# Nanobody mutations at the surface of a Neobacillus helix-turn-helix regulator

A helix-borne tyrosine, offering both an aromatic face and a hydrogen-bonding hydroxyl, was the landmark of the site examined on this target, a helix-turn-helix transcriptional regulator from Neobacillus. All structures and outcomes described here were a prediction model's reading of the interface, and none was measured.

Target sequence: MDYYSHLDFGKALKKLRKERNLSQEKLADLSGLDRSYISILERNLKLPSLYTILALATGLGIKASEFIMEMEKIQYLIE

Starting nanobody: EVQLVESGGGLVQPGGSLRLSCAASGSLSGIIRKAWYRQAPGKGRELVAGIEVDDITNYADSVKGRFTISRDNAKNTLYLQMNSLRPEDTAVYYCAFRKLDLVEREIDRYWGQGTLVTVSS

Predicted structure:
Amino acid sequence: MDYYSHLDFGKALKKLRKERNLSQEKLADLSGLDRSYISILERNLKLPSLYTILALATGLGIKASEFIMEMEKIQYLIE
Amino acid sequence: EVQLVESGGGLVQPGGSLRLSCAASGSLSGIIRKAWYRQAPGKGRELVAGIEVDDITNYADSVKGRFTISRDNAKNTLYLQMNSLRPEDTAVYYCAFRKLDLVEREIDRYWGQGTLVTVSS
């Protein structure tokens, strides 16, 4: 089974960002990334590299493992 | 530690071109963003162009279509090609790298000392 073929990175990123009351601009600043790239990622227009995921987790104040766990929770719930 | 050294600035006539270079050295793993900023006399520092680790580029509206950011990873060098230069492009141009520190879980920011670009008759 291709467990990861249906992961929604953008939904997970947006959920984690909003839970922390962060704008895209503020998350970009905290992650060291550009706001336009945050928007691209939340719309699932690009798959992020590992370093991008790690930077986002840093900006969100969580471990990368927690970010991955959140993506898996969304997949498992099958909204 | 990261060291950044800019070069290629100078005096140029309106409509002219310059190519800026930023040589990077030191511990370069984990760089997630490379960018050019500029600061004109009496103004704050502003983003000119950036390139993300995933090769997504972005430009200030004032330079779109005139400036091009690029990189040569084999030489650890970042470039800014500046065409159709205008007097308002006069500024000190700074190279900036952002590095992910996985141990401290922080984004480290590094700056060069800048190179002056003067666009004048």

Numbering is sequential along each chain rather than by an antibody scheme, and residues belong to the binder unless marked as the target's. Initially, the binding loop CDR1 met target Gly32 and Asp34, CDR2 gathered around target Tyr37, and CDR3 reached target Asp29, Leu54 and Thr58. Each candidate was made from, and compared with, the template, meaning the best design so far.

## 1. Arg33→Gln, Glu106→Ser, Arg109→Tyr

Arg33 and Arg109 formed salt bridges with target Asp34 and Asp29, respectively, while Glu106 grazed target Thr58. The candidate was predicted to bind more weakly. It could not be placed reliably, but removing two positive partners of target carboxylates was a plausible cause.

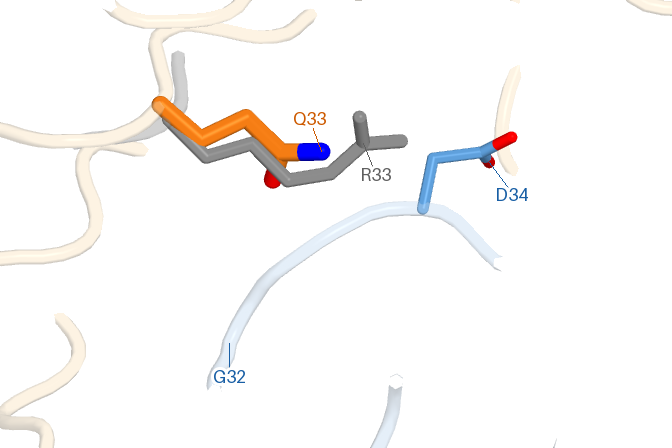
Arg33→Gln near target Gly32 and Asp34, with the old side chain gray, the new one orange and target residues blue. In every panel, a dashed line is a polar contact in that particular model; only those that persist from model to model count as bonds in the text.

## 2. Glu52→Asp, Leu100→Phe, Leu102→Tyr

Glu52 touched target Tyr37 and hydrogen-bonded to the backbone of target Asp34, while the leucines together covered target Leu54 and Ala55. The modelled interface deteriorated, leaving the pose uncertain. Aromatic rings may have fitted this helix surface less well than leucine.

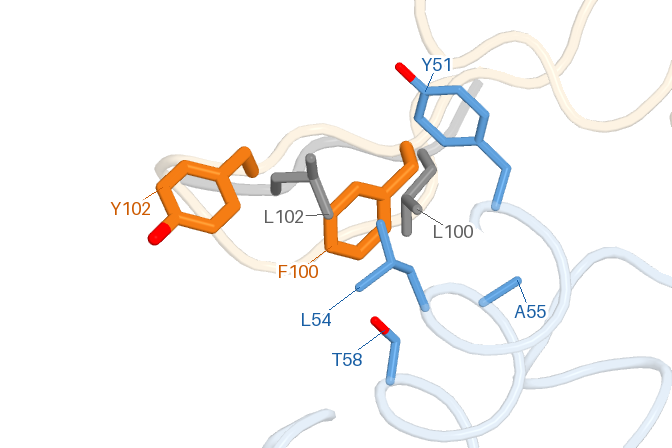
Leu100→Phe and Leu102→Tyr near target Leu54, Ala55 and Thr58.

## 3. Ile32→Leu, Arg105→Val, Arg109→Lys

Ile32 rested on target Gly32 and Arg105 on target Lys63, while Arg109 engaged both backbone and carboxylate of target Asp29. A weaker binder was expected. No dependable structure explained why, although retaining the charge at position 109 did not protect this combination.

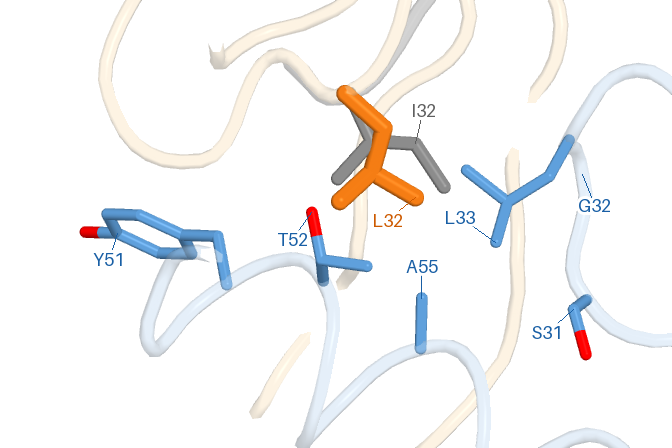
Ile32→Leu near target Gly32, Leu33 and Ala55.

## 4. Arg105→Trp, Ile107→Pro

Arg105 adjoined target Lys63, and Ile107 lay across target Ser31, Gly32 and Thr58. The pair was inferior by the score. Its contacts were unresolved, but proline, which restricts the backbone, might have distorted CDR3.

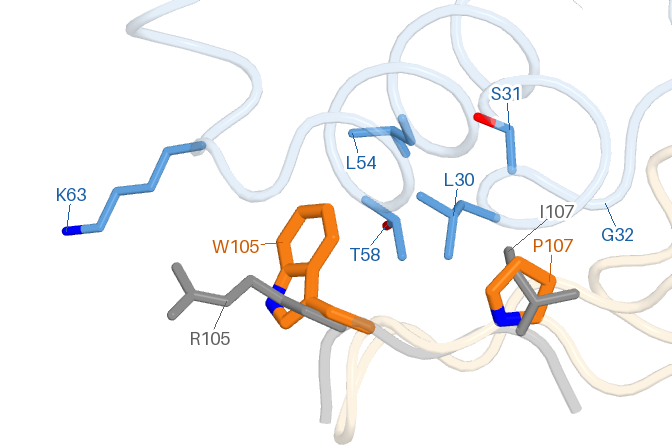
Arg105→Trp and Ile107→Pro near target Ser31, Thr58 and Lys63.

## 5. Ile32→His, Asn58→Lys

Ile32 contacted target Gly32, and Asn58 contacted target Asp34. The mutations were predicted to be damaging, and no trustworthy pose emerged. Any attraction between lysine and the aspartate apparently failed to offset the changes in shape and polarity.

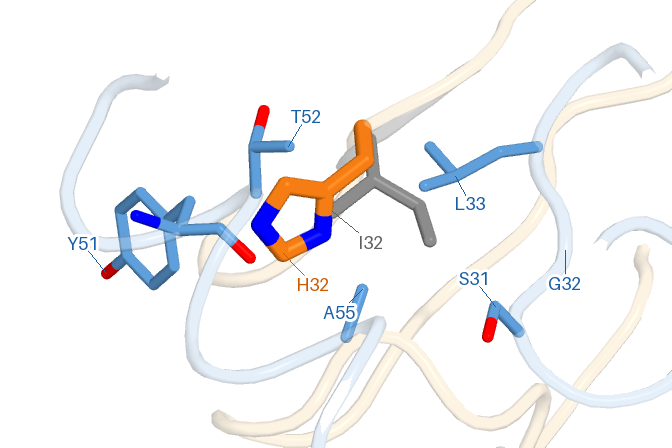
Ile32→His, laid onto the template's pose, near target Gly32 and Ala55.

## 6. Glu52→Asn, Ile56→Phe, Arg105→Gln

The backbone hydrogen bond made by Glu52 held its negative charge close to that of target Asp34. Ile56 touched target Tyr37 and Lys46, and Arg105 touched target Lys63. This candidate was predicted to bind far more tightly and became the template.

Phe56 spread over target Ser36, Tyr37 and Ile40, and Asn58 gained a hydrogen bond to target Asp34. Asn52 and Gln105 made only marginal contacts, and Leu100 left target Ala55. Relief of charge repulsion and broader aromatic packing probably helped, though their shares could not be separated.

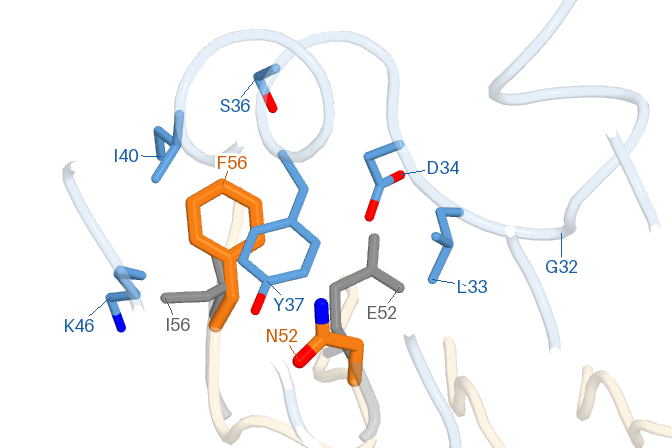
Ile56→Phe and Glu52→Asn near target Asp34, Ser36, Tyr37 and Ile40.

## 7. Val53→Ile, Asn58→Ser, Glu104→Arg

Val53 leaned on target Tyr51, Asn58 hydrogen-bonded to target Asp34, and Glu104 had no persistent partner. The mutations were predicted to be tolerated, without gain, so the template stayed. Ile53 and Ser58 reproduced the old interactions, which likely explained the similar result.

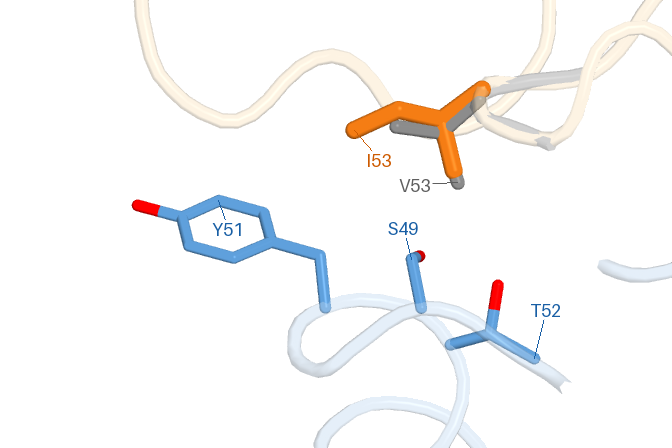
Val53→Ile near target Ser49, Tyr51 and Thr52.

## 8. Ile32→Leu, Asn52→Ile, Phe56→Met

Ile32 met target Gly32, Asn52 brushed target Tyr37, and Phe56 covered that tyrosine and its neighbours. The modelled interface deteriorated sharply. Leu32 shifted to target Ala55, while Ile52 and Met56 both lay against target Tyr37. Elsewhere, Val53 lost target Tyr51, and Asp54 lost its packing and backbone hydrogen bond with target Ser49, suggesting that CDR2 had been unseated.

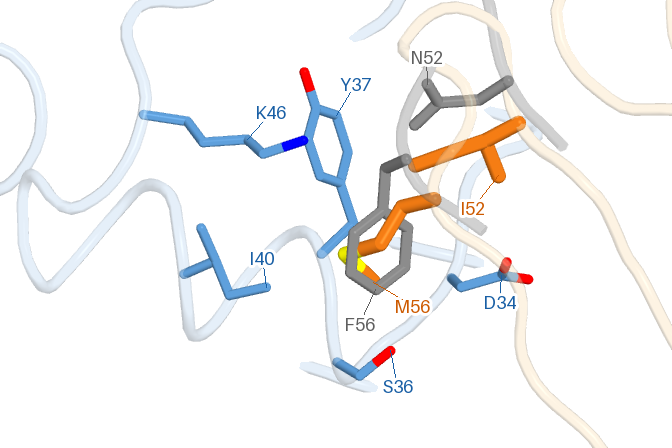
Phe56→Met and Asn52→Ile near target Ser36, Tyr37 and Ile40.

## 9. Ile32→Arg, Asn58→Lys

Ile32 bordered target Gly32, and Asn58 donated a hydrogen bond to target Asp34. The candidate was expected to be a much weaker binder. Its placement was doubtful, but long cationic side chains may have been hard to accommodate, even near an aspartate.

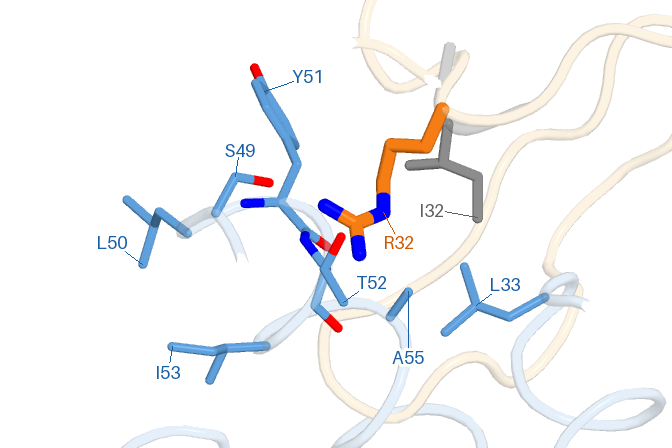
Ile32→Arg, laid onto the template's pose, near target Leu33, Tyr51 and Ala55.

## 10. Asn52→Ser, Arg98→Asp, Leu102→Phe

Asn52 skimmed target Tyr37, Arg98 hydrogen-bonded to the backbone of target Gly32, and Leu102 met target Leu54. Much weaker binding was predicted. Ser52 and Phe102 kept comparable contacts, whereas Asp98 lost the hydrogen bond and scarcely reached the glycine. Reversing a charge near the target's aspartates was one likely contributor.

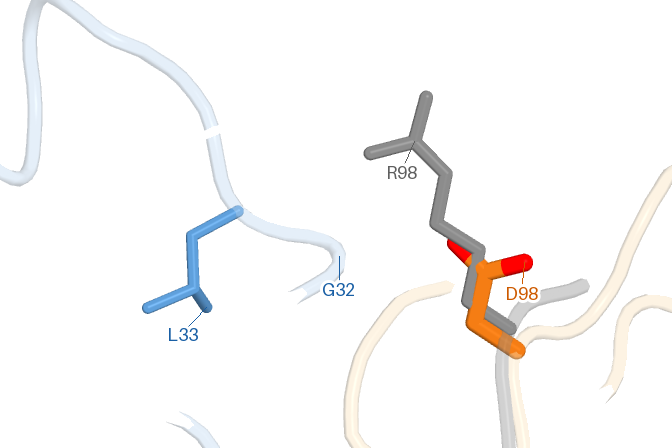
Arg98→Asp near target Gly32 and Leu33.

## 11. Ile32→Tyr, Asp54→Glu, Asn58→Tyr

Asp54 hydrogen-bonded to target Tyr37, Ser49 and Thr52, while Ile32 and Asn58 engaged target Gly32 and Asp34, respectively. The result was far inferior by the score and lacked a reliable pose. Glutamate's extra methylene could have misaligned the hydrogen bonds, although the bulky tyrosines might also have interfered.

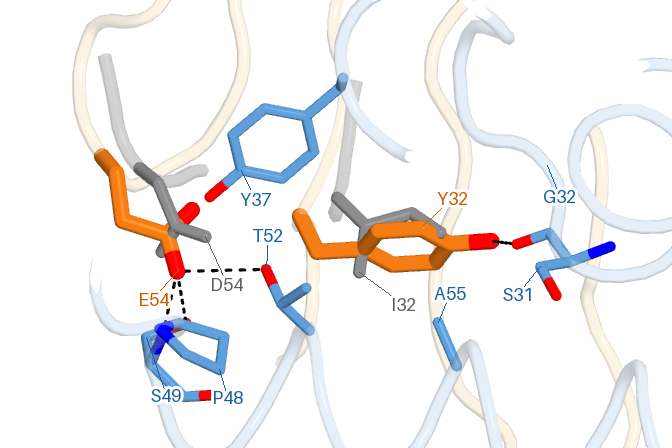
Asp54→Glu and Ile32→Tyr near target Gly32, Tyr37, Ser49 and Thr52.

## 12. Ser29→Phe, Gly30→Ile

Ser29 had no lasting target contact, and Gly30 only grazed target Tyr51. The modelled interface improved, and both mutations entered the template. Phe29 and Ile30 each packed against target Tyr51, probably burying aromatic surface that the small residues had left exposed.

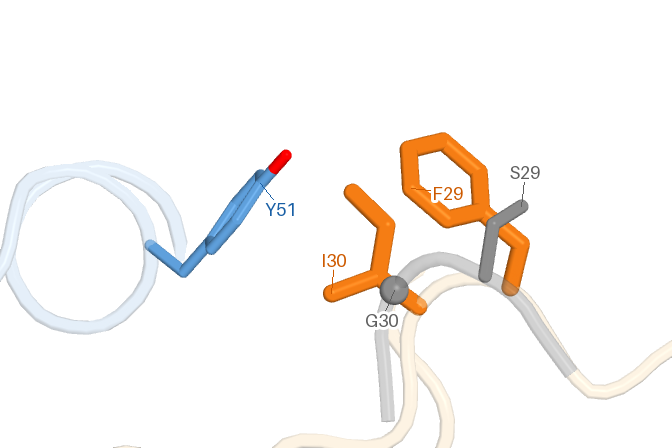
Ser29→Phe and Gly30→Ile near target Tyr51.

## 13. Asn52→Ser, Leu100→Met, Leu102→Val

In this template, Asn52 lay against target Tyr37, both leucines met target Leu54, and Leu100 also reached target Thr58. The mutations were predicted to be severely damaging, with no dependable geometry. Both CDR3 replacements remained hydrophobic, so shape may have mattered, but Ser52, shared with candidate 10, was also suspect.

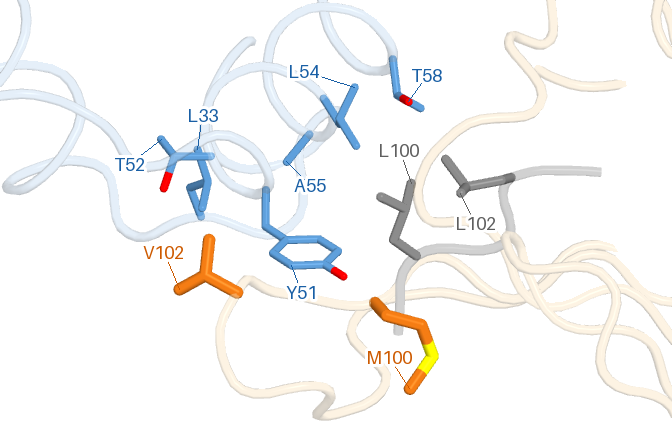
Leu100→Met and Leu102→Val near target Leu54, Ala55 and Thr58.

## 14. Arg33→Tyr, Asn58→Tyr, Arg98→Lys

Arg33 and Asn58 held target Asp34 through a salt bridge and a hydrogen bond, respectively. Arg98 touched target Gly32 and hydrogen-bonded to the backbone of target Asp29. Predicted binding was essentially unchanged, and the template was retained. Tyr33 hydrogen-bonded to target Asp34, perhaps compensating as Tyr58 and Lys98 kept only packing contacts and Phe29 left target Tyr51.

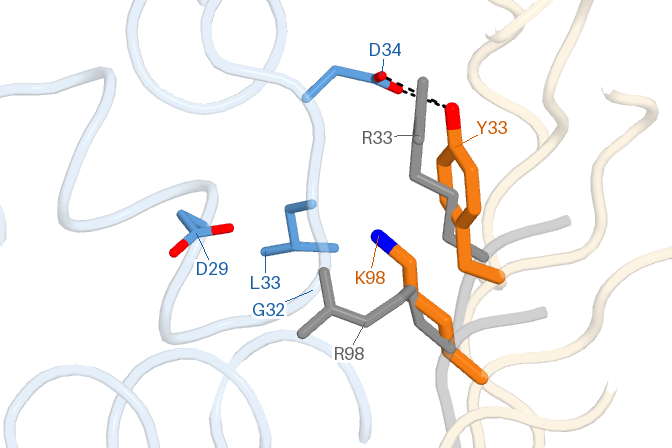
Arg33→Tyr and Arg98→Lys near target Asp29, Gly32 and Asp34.

## 15. Arg33→Tyr, Thr57→Ile, Glu104→Arg

Arg33 touched target Leu33 and paired with target Asp34, whereas Thr57 and Glu104 had no consistent partners. The candidate was superior by the score and became the template.

Tyr33 packed against target Asp34 and hydrogen-bonded to it. Arg98 and Arg109 gained hydrogen bonds to the backbone of target Gly32 and Asp29, respectively, while Ile32 and Ile107 left target Ala55. Ile57 and Arg104 made no steady contact but might have acted through loop shape or overall charge. Tyr33 and Arg104 had each appeared in a neutral candidate, so neither could be credited alone.

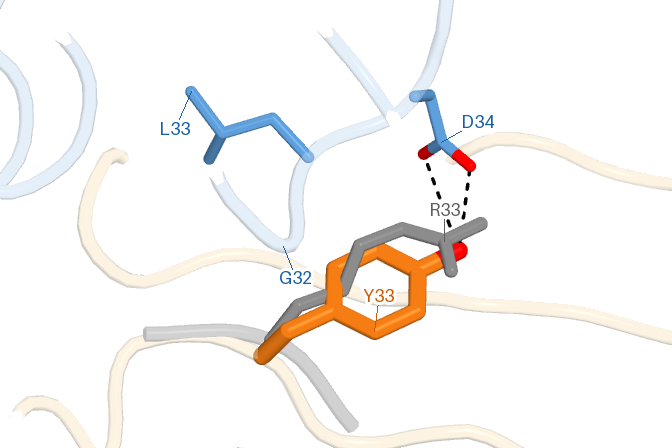
Arg33→Tyr near target Gly32, Leu33 and Asp34.

## 16. Ile30→Asn, Phe56→Trp, Arg109→Leu

Ile30 touched target Tyr51, Phe56 covered target Tyr37 and Ile40, and Arg109 paired with target Asp29. The candidate was predicted to bind more weakly. Asn30 and Trp56 preserved the packing, and Trp56 added a hydrogen bond to target Ser36. However, Leu109 found no partner and Ile32 left target Gly32. The missing salt bridge was a plausible cause, consistent with candidate 1.

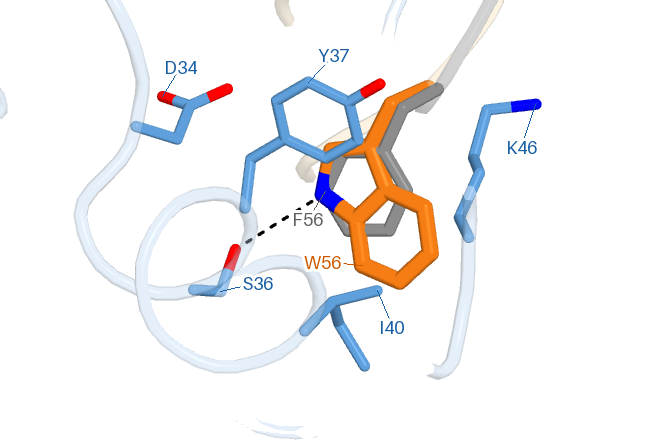
Phe56→Trp near target Ser36, Tyr37 and Ile40.

## 17. Ile30→Arg, Ile32→Leu, Asp54→Tyr

Ile30 and Ile32 met target Tyr51 and Gly32, respectively, while Asp54 linked target Tyr37, Ser49 and Thr52. A far weaker binder was expected, and its orientation was uncertain. Tyrosine probably could not replace a compact carboxylate among these hydroxyls, though the CDR1 mutations may have contributed.

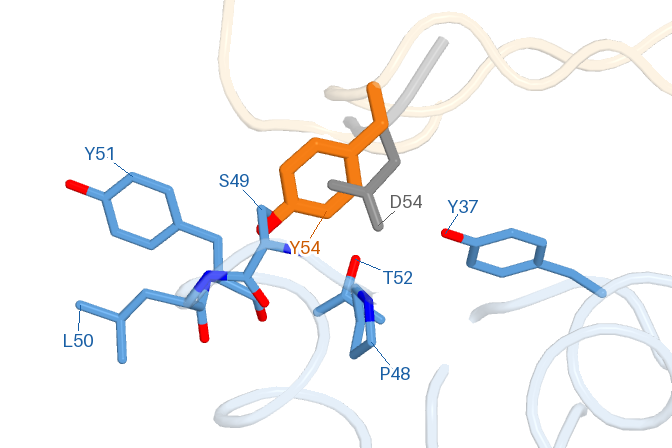
Asp54→Tyr, laid onto the template's pose, near target Tyr37, Ser49 and Thr52.

## 18. Leu100→Gly, Leu102→His, Ile107→Thr

The three original side chains together covered target Ser31, Leu54, Ala55 and Thr58. The modelled interface deteriorated greatly. New contacts could not be assigned, but smaller or more polar residues presumably sacrificed hydrophobic packing.

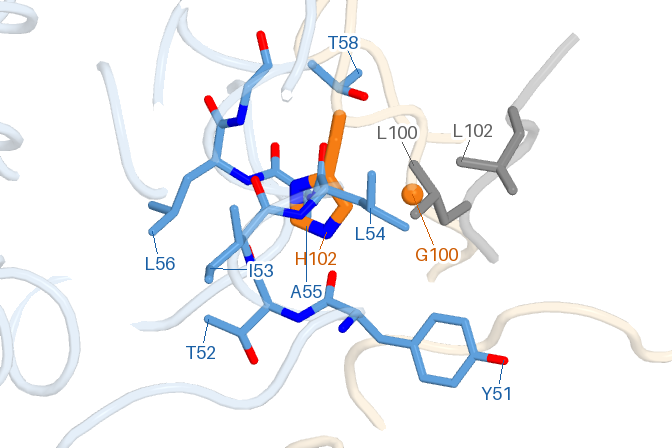
Leu100→Gly and Leu102→His, laid onto the template's pose, near target Leu54, Ala55 and Thr58.

## 19. Asn52→Pro, Val53→Ile, Asn58→Ser

Asn52, Val53 and Asn58 contacted target Tyr37, Tyr51 and Asp34, respectively. The candidate was far inferior by the score. Those partners were retained, and Ser58 added a hydrogen bond to target Ser36, so contacts did not explain the result. Because candidate 7 had tolerated Ile53 and Ser58 on an earlier template, proline was the likeliest cause.

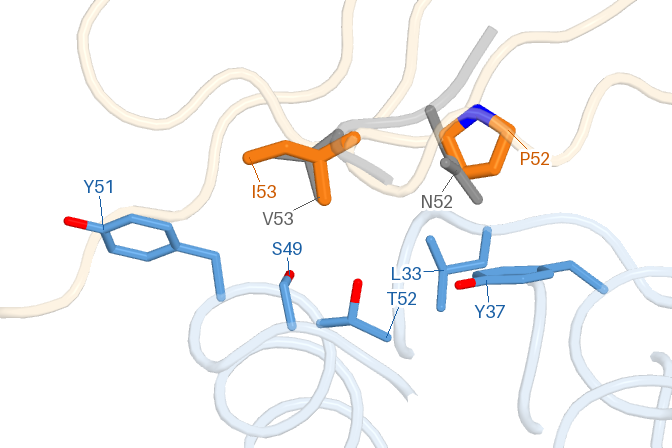
Val53→Ile and Asn52→Pro near target Tyr37 and Tyr51.

## The final design and what the predictions favored

Candidate 15 was the best overall, with a confidently modelled interface and far tighter predicted binding than the starting nanobody. It combined its own mutations with those of candidates 6 and 12.

Final sequence: EVQLVESGGGLVQPGGSLRLSCAASGSLFIIIYKAWYRQAPGKGRELVAGINVDDFINYADSVKGRFTISRDNAKNTLYLQMNSLRPEDTAVYYCAFRKLDLVRQEIDRYWGQGTLVTVSS

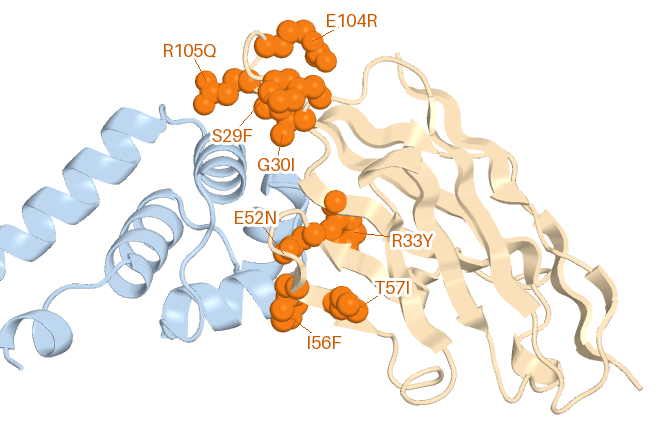
The final complex, with the target pale blue, the binder pale orange and side chains differing from the start as orange spheres.

Around target Tyr37, the predictions favored a short carboxylate at binder position 54, which also reached target Ser49 and Thr52, flanked by neutral Asn52 and aromatic Phe56. The target's acidic stretch suited hydrogen-bond donors: Tyr33 and a small polar residue at 58 for target Asp34, Arg98 for the backbone of target Gly32, and Arg109 for target Asp29. Aliphatic side chains supplied the remaining packing, with Ile30 and Val53 on target Tyr51, Ile32 on target Gly32, and Leu100, Leu102 and Ile107 along target Leu54, Ala55 and Thr58.

The predictions disfavored combinations that enlarged Asp54, replaced Ile32 or Arg109, altered those aliphatic CDR3 residues, made position 98 acidic, or placed lysine at 58 or proline at 52 or 107. Because every candidate carried several mutations, these single-position preferences remained inferences.